# Nanobody variants against a TetR family transcriptional regulator

The target is a TetR family transcriptional regulator from Actinomycetes.

Target sequence: METSGGLREPKGGLRERKKEATRRALHEAAMRLAVEHGLDEVTVEAIADAAGVSRRTFSNYFGGKEEALLYSGEQRMRSLLETFEERPPDESSWTALRASFDAVHDQFGALDPQWAAQVRLARNHPSVLARQLAHYAGLERSLAELIAARDGLPPGGLRPRIMAGAFMTALRIASLTWIEEQPVRTMPDAVDEALTEIAREFR

Starting nanobody, numbered sequentially like the target: EVQLVESGGGVVQPGGSLRLSCVASRIILGYNIMAWYRQTPGNQRDWLATITSRGRTNYADSVKGRFTVSRDNAKNTVYLQMNSLRPEDTALYYCRDLSNDYWGQGTLVTVSS

Structure prediction before any mutation:
């Protein structure tokens, strides 16, 4: 029996889709309230009320308002890891990483203004920045282990860790450069330049 | 804070089977990669198997074909099915969250006549 079109069934059942919808509603409420009132004035209770759930239900999904604010960025980075995992095995890991960024940007690029807002929130609020940095450290470790698995290596190898670290550093610096240079430079152009620079020998 | 708790260890005869479980205490948001390791006294922990959030697996040569890692994300649980056990498989078995760098406490497997 052939799989028509090469598409796969969506992951997760109805229960998982409802959980994701609730996470998104909480995220959107958190972002709206933060823009409207300033982050310091936003409470977990206000976010839960705006999303139509109890505070207990909020706590089932997020540890606090900062995690709720960062949810869309987390989903973007999760998609990067999943896309990389699915890249053809005959591509080099570096080529697959670049292709994965492009595919994720094609999927999420309409949300670049929302991404820019999250970057600015982290810059202005240490509690948000701390959460974002912890999340990026986990993503970097995940990426290193996906590279290792793709290359047939056991966990913890130096080369996969260096490659993952270089890629994440390039993305971080490209994002900051893009924010500072808007509207002159697009996000994909900043990322492409940063990835090119990081591959050059420093003298 | 996430705690990982292994279970399912015990004493088994050579050629036997065991299934280990590793339960995470809290929902882990985002992508994670889980692994199994084992350790004999006086030695470093040896990597055995890795499983991604999407269920892709990788194995050390020493256990390939005999051990199978799987996961049930709804239960926050990772399993290690160990078949055709040998005396040299006697060890303390750990699960590890490679993405967040958490270790479990370990569960003892003894393979002896």
């Amino acid at each position: 029996m052939e799989t028509s079109g090469g598409l796969r069934e969506p992951k997760g059942g109805l229960r998982e889709r409802k959980k994701e919808a609730t996470r998104r509603a909480l995220h959107e409420a958190a972002m709206r309230l933060a823009v409207e009132h300033g982050l310091d004035e936003v409470t977990v209770e206000a976010i839960a009320d705006a999303a139509g759930v109890s505070r207990r239900t909020f706590s089932n999904y997020f540890g606090g308002k900062e995690e709720a604010l960062l949810y869309s960025g987390e989903q973007r980075m999760r998609s990067l890891l999943e896309t990389f995992e699915e890249r053809p095995p005959d591509e080099s890991s570096w080529t697959a990483l670049r292709a994965s960024f492009d595919a994720v940007h094609d999927q999420f690029g309409a949300l670049d203004p929302q991404w820019a807002a999250q970057v600015r929130l982290a810059r202005n609020h240490p509690s948000v920045l701390a959460r974002q940095l912890a999340h990026y450290a986990g993503l970097e470790r995940s990426l290193a282990e996906l590279i290792a698995a793709r290359d047939g290596l056991p966990p913890g190898g130096l080369r996969p860790r260096i490659m993952a670290g270089a890629f994440m550093t390039a993305l971080r610096i490209a994002s900051l450069t893009w924010i500072e240079e808007q509207p002159v430079r697009t996000m994909p152009d900043a990322v492409d330049e940063a990835l090119t620079e990081i591959a050059r020998e420093f003298r | 804070e996430v705690q990982l708790v292994e279970s399912g260890g015990g004493v088994v005869q050579p050629g036997g089977s065991l299934r280990l479980s590793c339960v995470a205490s809290r929902i882990i948001l985002g992508y994670n990669i889980m692994a199994w390791y084992r350790q004999t006294p006086g030695n470093q922990r040896d990597w055995l198997a890795t499983i991604t959030s999407r269920g892709r697996t990788n194995y050390a040569d020493s256990v390939k074909g005999r051990f199978t890692v799987s996961r049930d994300n709804a239960k926050n649980t990772v399993y290690l099915q160990m078949n055709s056990l040998r005396p040299e498989d006697t060890a303390l078995y750990y699960c590890r969250d490679l993405s967040n760098d958490y270790w479990g406490q370990g569960t003892l497997v003894t393979v002896s006549s």

All structures and binding effects here are computed estimates that would need confirming by experiment.

## Threonine in place of Ser99, asparagine in place of Asp101

Q: In the binder's CDR3, Ser99 hydrogen-bonds to target Ser142 and makes a backbone hydrogen bond with target Arg141, which Asp101 only grazes. How do these replacements compare with the starting design?

A: They probably underperform it, so it remains the current lead. Thr99 keeps the backbone bond but loses the one to Ser142, and Asn101 finds no steady partner. Binder Ser53 and Arg54 gain hydrogen bonds to target Glu85, apparently without compensating.

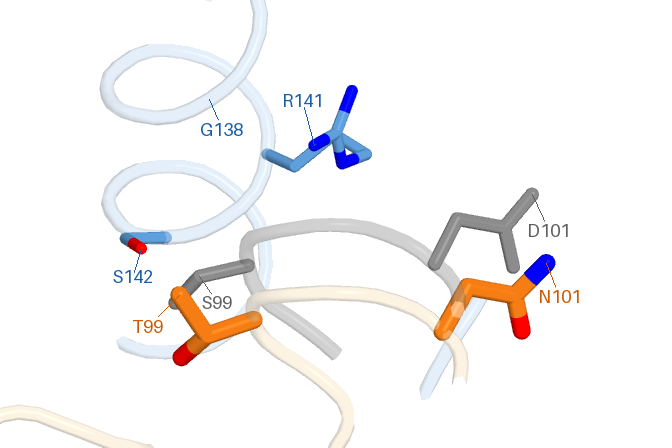
Threonine in place of Ser99 and asparagine in place of Asp101 near target Gly138, Arg141 and Ser142, with old side chains gray, new ones orange and target residues blue. Dashes in these pictures mark polar contacts in a single prediction; only those that persist from model to model count as bonds in the text.

## Lysine in place of Leu29, glycine in place of Leu98

Q: Leu29 in CDR1 brushes target Arg23 and Tyr61, while Leu98 in CDR3 rests against target Glu145 and Pro155. Is this variant predicted to be the better binder?

A: No, it is predicted to be worse. Lys29 has no lasting contact, and Gly98 hardly reaches Glu145. Losing leucine's nonpolar bulk plausibly outweighs a new salt bridge between binder Arg54 and target Glu82.

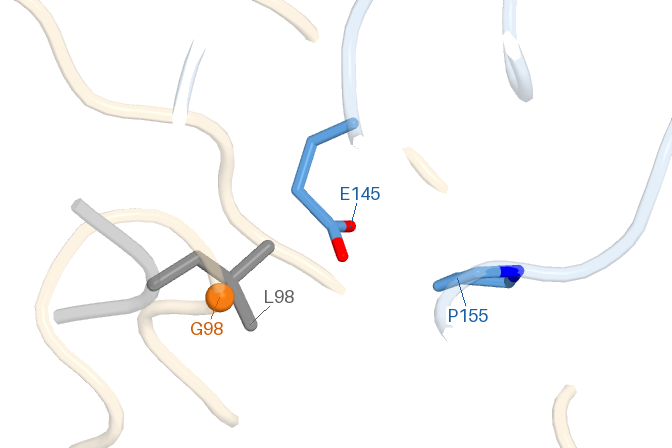
Glycine in place of Leu98, with target Glu145 and Pro155.

## Serine in place of Leu29, isoleucine in place of Ser99

Q: Leu29 lies at the fringe of the interface, and Ser99 bonds to target Arg141 and Ser142. Can I order this variant without expecting to lose binding?

A: Yes, predicted binding improves, and this becomes the current lead. Ser29 makes no steady contact. Ile99 keeps the backbone bond and lies against target Ser142 and Glu145, so packing may substitute for the lost hydroxyl. Binder Arg54 adds a backbone bond with target Glu85, and Asn58 meets target Ala149. Either replacement could be responsible.

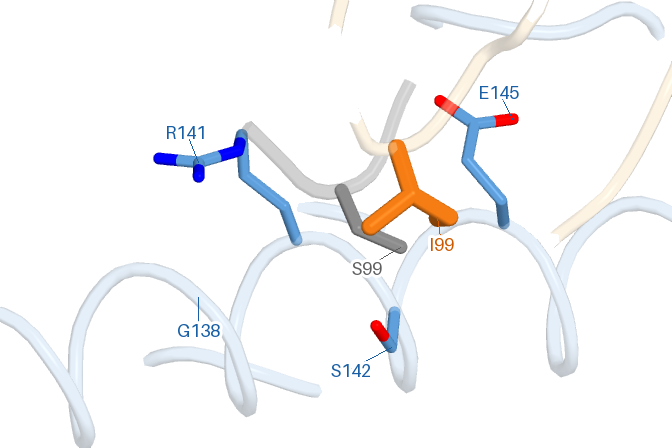
Isoleucine in place of Ser99, with target Gly138, Arg141, Ser142 and Glu145.

## Aspartate in place of Gly30, leucine in place of Asn58

Q: Gly30 in CDR1 skims target Arg78. Asn58 in CDR2 touches target Ala149 and Gly152 and hydrogen-bonds to the backbone of Leu153. What do these replacements do to affinity?

A: They are predicted to lower it. Asp30 forms no salt bridge with Arg78. Leu58 contacts Gly152 and Leu153, but its side chain cannot hydrogen-bond, which may explain part of the drop. Binder Ile99 also loses touch with target Glu145.

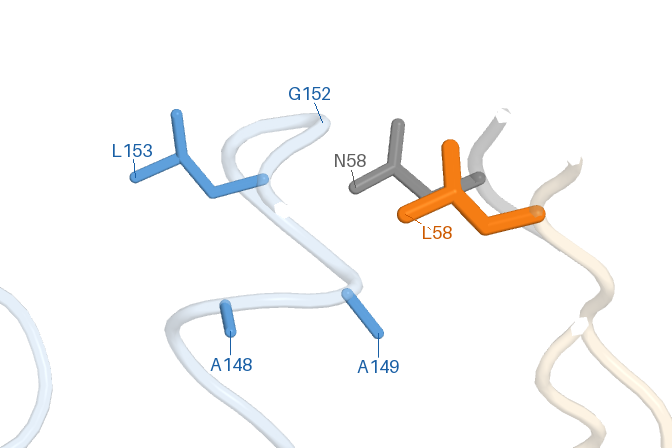
Leucine in place of Asn58, with target Ala148, Ala149, Gly152 and Leu153.

## Glycine in place of Arg54, serine in place of Ile99

Q: Arg54 in CDR2 forms salt bridges with target Glu82 and Glu86 and a backbone bond with Glu85. Ile99 sits against target Ser142 and Glu145. Are these replacements tolerated without loss of affinity?

A: Yes, and predicted affinity even improves, making this the current lead. Gly54 scarcely meets Glu85, while Ser99 restores the hydrogen bond to Ser142. Binder Tyr31 gains contact with target Glu82, and binder Arg56 no longer sits close to the like-charged target Arg150. Glycine may let the loop settle more comfortably; the salt bridges appear dispensable.

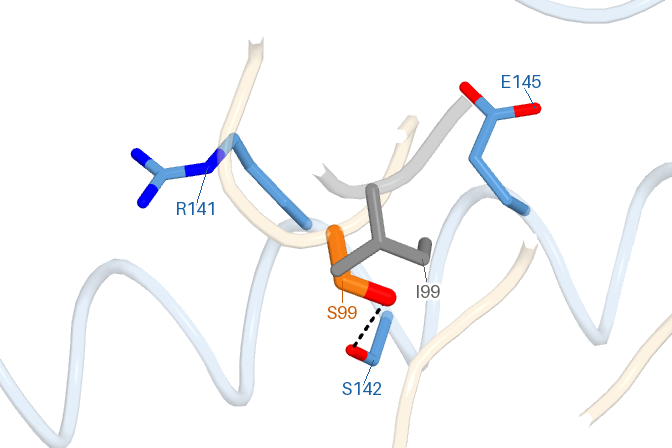
Serine in place of Ile99, with target Arg141, Ser142 and Glu145.

## Alanine in place of Ile33, glycine in place of Ser99

Q: Ile33 in CDR1 fits against target Ser142, Glu145 and Leu146, and Ser99 bonds to Arg141 and Ser142. Is predicted binding up, down or flat?

A: Down. Ala33 only grazes Glu145 and Leu146, and Gly99 keeps just the backbone bond. The binder shifts, gaining a bond from Asn32 to target Ser142 but losing the one from Tyr31 to target Glu85. The smaller residues probably leave this helix face underfilled.

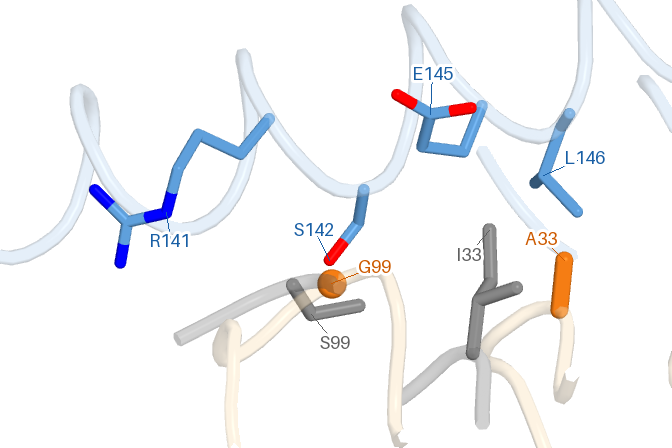
Glycine in place of Ser99 and alanine in place of Ile33, with target Arg141, Ser142, Glu145 and Leu146.

## Asparagine in place of Gly54, threonine in place of Asn58

Q: Gly54 just reaches target Glu85, while Asn58 touches target Gly152 and bonds to the Leu153 backbone. How does this variant compare with the current lead?

A: It probably matches the lead and is not carried forward. Asn54 rests on Glu85 and hydrogen-bonds to it, whereas Thr58 only brushes target Ala149. The gain and loss may cancel.

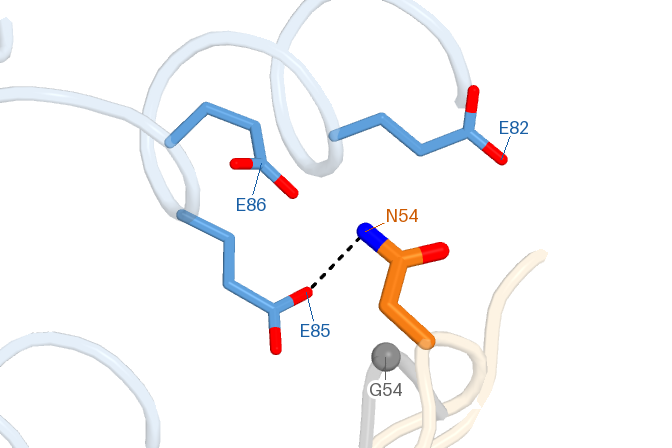
Asparagine in place of Gly54, with target Glu82, Glu85 and Glu86.

## Serine in place of Asn58, glutamine in place of Ser99

Q: Asn58 bonds to the backbone of target Leu153, and Ser99 to target Arg141 and Ser142. Is this variant predicted to bind better?

A: No, far worse. Ser58 contacts target Ala149 instead, and Gln99 keeps the Ser142 bond but loses the one with Arg141. Binder Arg56 also approaches target Arg150. Two lost hydrogen bonds and charge repulsion could together account for the drop.

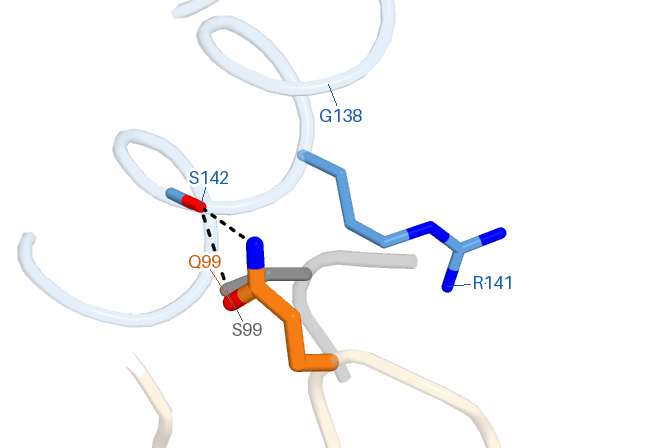
Glutamine in place of Ser99, with target Gly138, Arg141 and Ser142.

## Tyrosine in place of Gly55, lysine in place of Arg56

Q: In CDR2, Gly55 skims target Glu85, and Arg56 hydrogen-bonds to that residue's backbone. Can I order this variant and expect binding to hold?

A: Yes, predicted binding improves, and it becomes the current lead. Tyr55 still hardly touches Glu85, but Lys56 lies along it and forms a salt bridge with target Glu86. A positive charge suits this acidic patch, though tyrosine's share of the gain cannot be separated.

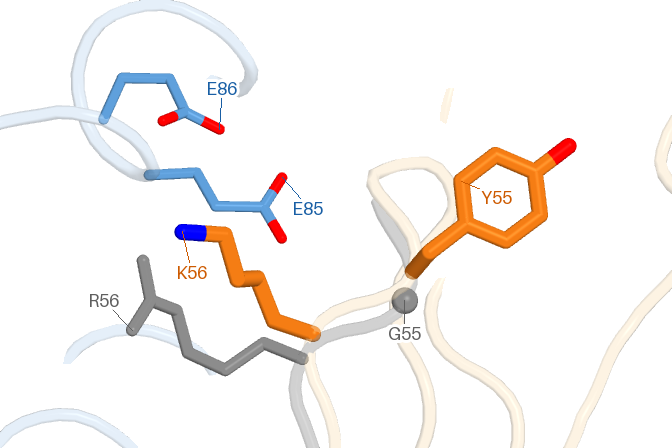
Lysine in place of Arg56 and tyrosine in place of Gly55, with target Glu85 and Glu86.

## Serine in place of Thr52, serine in place of Leu98

Q: Thr52 in CDR2 both presses against and hydrogen-bonds to target Glu85. Leu98 spans target Glu145 and Pro155. What happens to affinity?

A: It is predicted to fall. Ser52 keeps the bond without the packing, and Ser98 reaches Glu145 but not Pro155. Both replacements remove nonpolar surface, the likely cost.

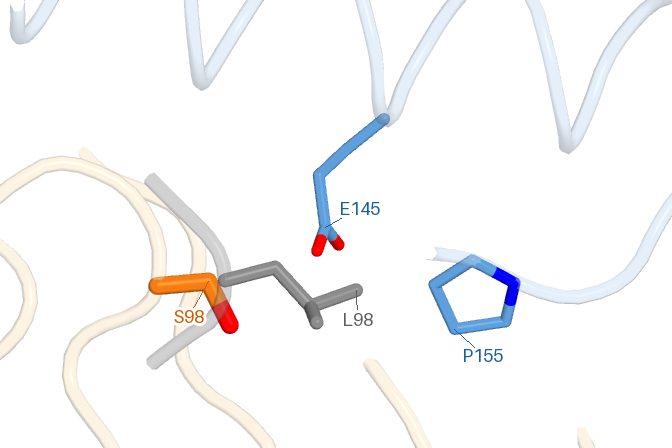
Serine in place of Leu98, with target Glu145 and Pro155.

## Methionine in place of Lys56, leucine in place of Asp101

Q: Lys56 contacts target Glu85 and pairs with Glu86, while Asp101 grazes target Arg141. Are these replacements tolerated?

A: Yes, with predicted affinity about unchanged, so the current lead stays. Met56 gives up the salt bridge but touches target Glu85, Leu146, Ala149 and Arg150, and Leu101 settles against Arg141. Broader packing seems to offset the lost charge pair.

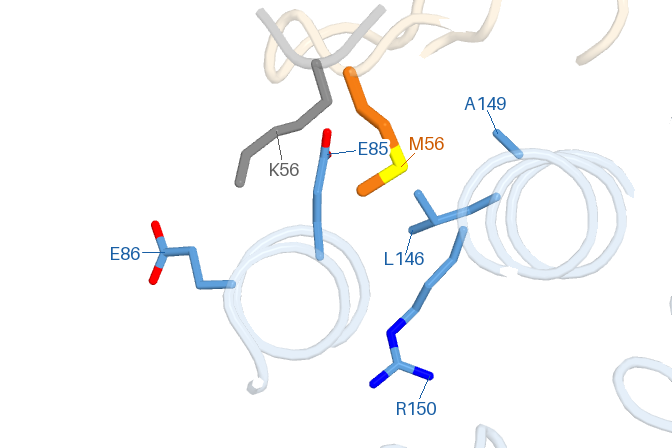
Methionine in place of Lys56, with target Glu85, Glu86, Leu146, Ala149 and Arg150.

## Histidine in place of Tyr31, asparagine in place of Ser99

Q: Tyr31 in CDR1 nestles among target Arg78, Leu81, Glu82 and Leu146 and hydrogen-bonds to Glu85. Ser99 bonds to target Arg141 and Ser142. Is predicted binding up, down or flat?

A: Sharply down. His31 retains only Arg78, the binder shifts, and Lys56 loses its salt bridge. Asn99 keeps both bonds, so suspicion falls mainly on the loss of tyrosine's larger ring and hydroxyl.

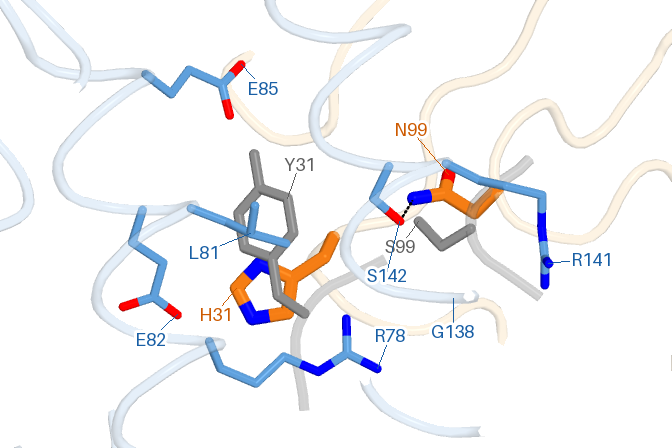
Histidine in place of Tyr31 and asparagine in place of Ser99, with target Arg78, Leu81, Glu82, Glu85, Gly138, Arg141 and Ser142.

## Aspartate in place of Gly54, leucine in place of Asn58

Q: In the current lead, Gly54 lightly touches target Glu85, and Asn58 brushes target Ala149 and Leu153. How does this variant compare?

A: It probably underperforms by a wide margin. No reliable binding position emerges, so its contacts are unknown. Asp54 would bring a negative charge beside the target's glutamates, making repulsion plausible, though Leu58 may contribute.

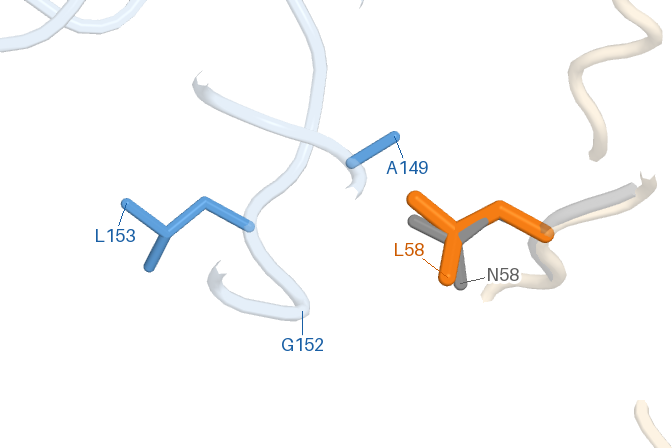
Leucine in place of Asn58, laid onto the earlier design's pose, with target Ala149, Gly152 and Leu153.

## Threonine in place of Ser29, aspartate in place of Gly54

Q: Ser29 now just reaches target Arg23, and Gly54 skims target Glu85. Is this variant predicted to be the better binder?

A: No, it is predicted to be far worse and cannot be placed confidently on the target. Threonine is a modest change at a peripheral site. Asp54, shared with the previous variant, is the likelier cause, especially as neutral asparagine appeared acceptable there.

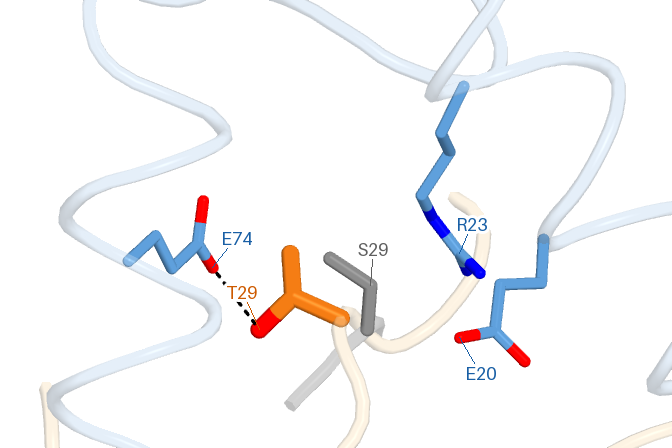
Threonine in place of Ser29, with target Glu20, Arg23 and Glu74.

## Tyrosine in place of Ile27, glutamine in place of Leu98

Q: Ile27 in CDR1 grazes target Arg23, and Leu98 rests on target Glu145 and Pro155. Can I order this variant without expecting a loss?

A: No, predicted binding drops steeply, and the arrangement of the complex is uncertain. Polar glutamine may suit the proline poorly, but without dependable contacts, a role for the bulkier Tyr27 cannot be excluded.

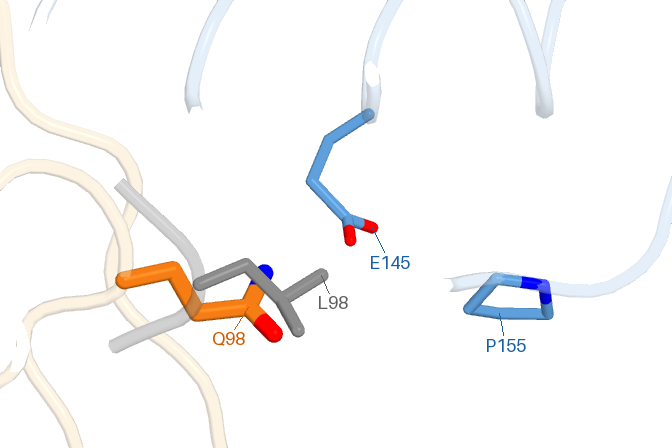
Glutamine in place of Leu98, with target Glu145 and Pro155.

## Asparagine in place of Tyr31, asparagine in place of Ile33

Q: Tyr31 holds the target helix carrying Leu81 and Glu85, Ile33 holds the one carrying Ser142 and Glu145, and both touch target Leu146. What do these replacements do to affinity?

A: They are predicted to lower it greatly, leaving no trustworthy bound arrangement. Two small polar amides probably cannot supply the nonpolar packing around the target's leucines.

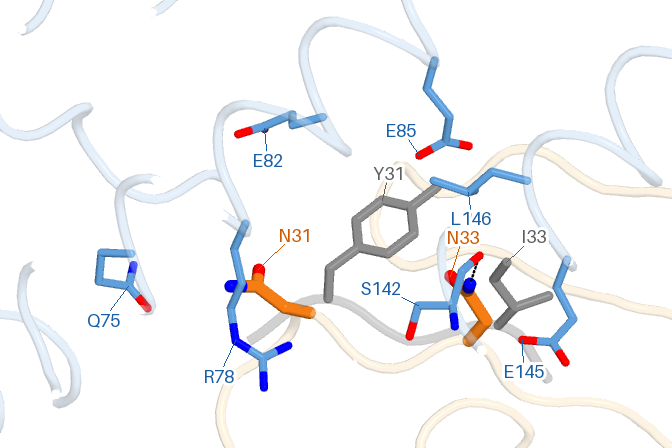
Asparagine in place of both Tyr31 and Ile33, with target Gln75, Arg78, Glu82, Glu85, Ser142, Glu145 and Leu146.

## Threonine in place of Ile33, asparagine in place of Leu98

Q: Ile33 and Leu98 flank target Glu145, with Ile33 also covering Ser142 and Leu146, and Leu98 reaching Pro155. Are these replacements tolerated?

A: No, predicted affinity falls. Both new residues touch only Glu145, although Asn98 hydrogen-bonds to it. Binder Lys56 loses its salt bridge, and Ser99 its bond to Ser142. One new polar bond seems a poor exchange for these losses.

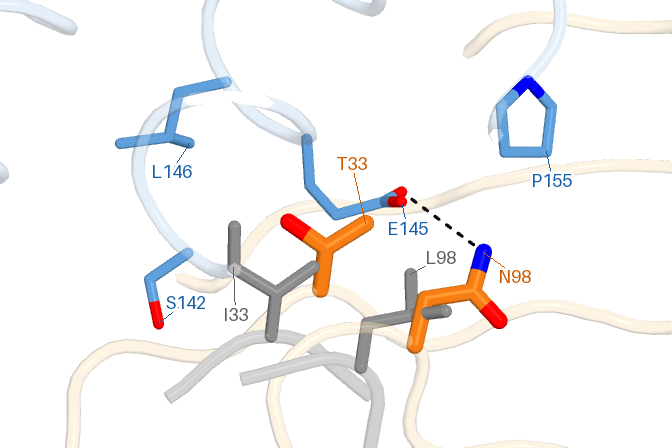
Asparagine in place of Leu98 and threonine in place of Ile33, with target Ser142, Glu145, Leu146 and Pro155.

## The final design and what the target wants

The best design carries serine in place of Leu29, glycine in place of Arg54, tyrosine in place of Gly55 and lysine in place of Arg56. It is predicted to bind far better than the start, with a confidently modelled interface.

Final sequence: EVQLVESGGGVVQPGGSLRLSCVASRIISGYNIMAWYRQTPGNQRDWLATITSGYKTNYADSVKGRFTVSRDNAKNTVYLQMNSLRPEDTALYYCRDLSNDYWGQGTLVTVSS

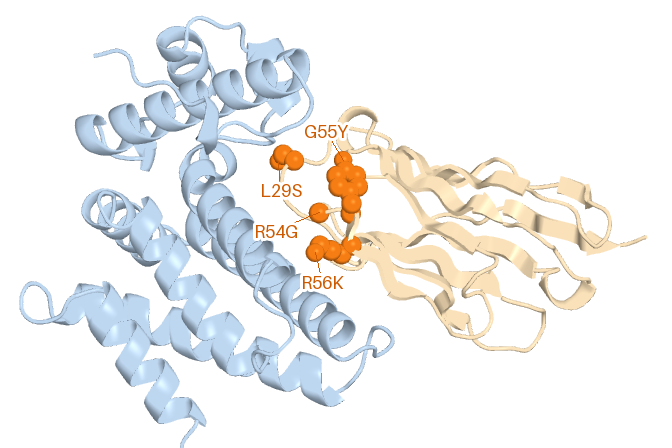
The final complex, with the target pale blue, the binder pale orange and side chains that differ from the start as orange spheres.

Because replacements came in pairs, individual preferences are inferences. The predictions favor a large aromatic hydrogen-bond donor at binder position 31, where tyrosine reaches target Leu81, Leu146 and Glu85. They favor nonpolar bulk at Ile33 and Leu98, covering target Glu145, Leu146 and Pro155. Framework Trp47 lies against target Pro154 and Pro155, but is never varied.

Around that core, the predictions favor binder Thr52 bonding to target Glu85, and Ser99 bonding to target Arg141 and Ser142, though isoleucine also appears workable at 99. Binder position 56 suits lysine paired with target Glu86, or methionine with broader packing, and position 54 suits glycine or neutral asparagine.

The changes to avoid are a negative charge at binder position 54, beside the target's glutamates, and smaller or more polar residues at 31, 33 and 98.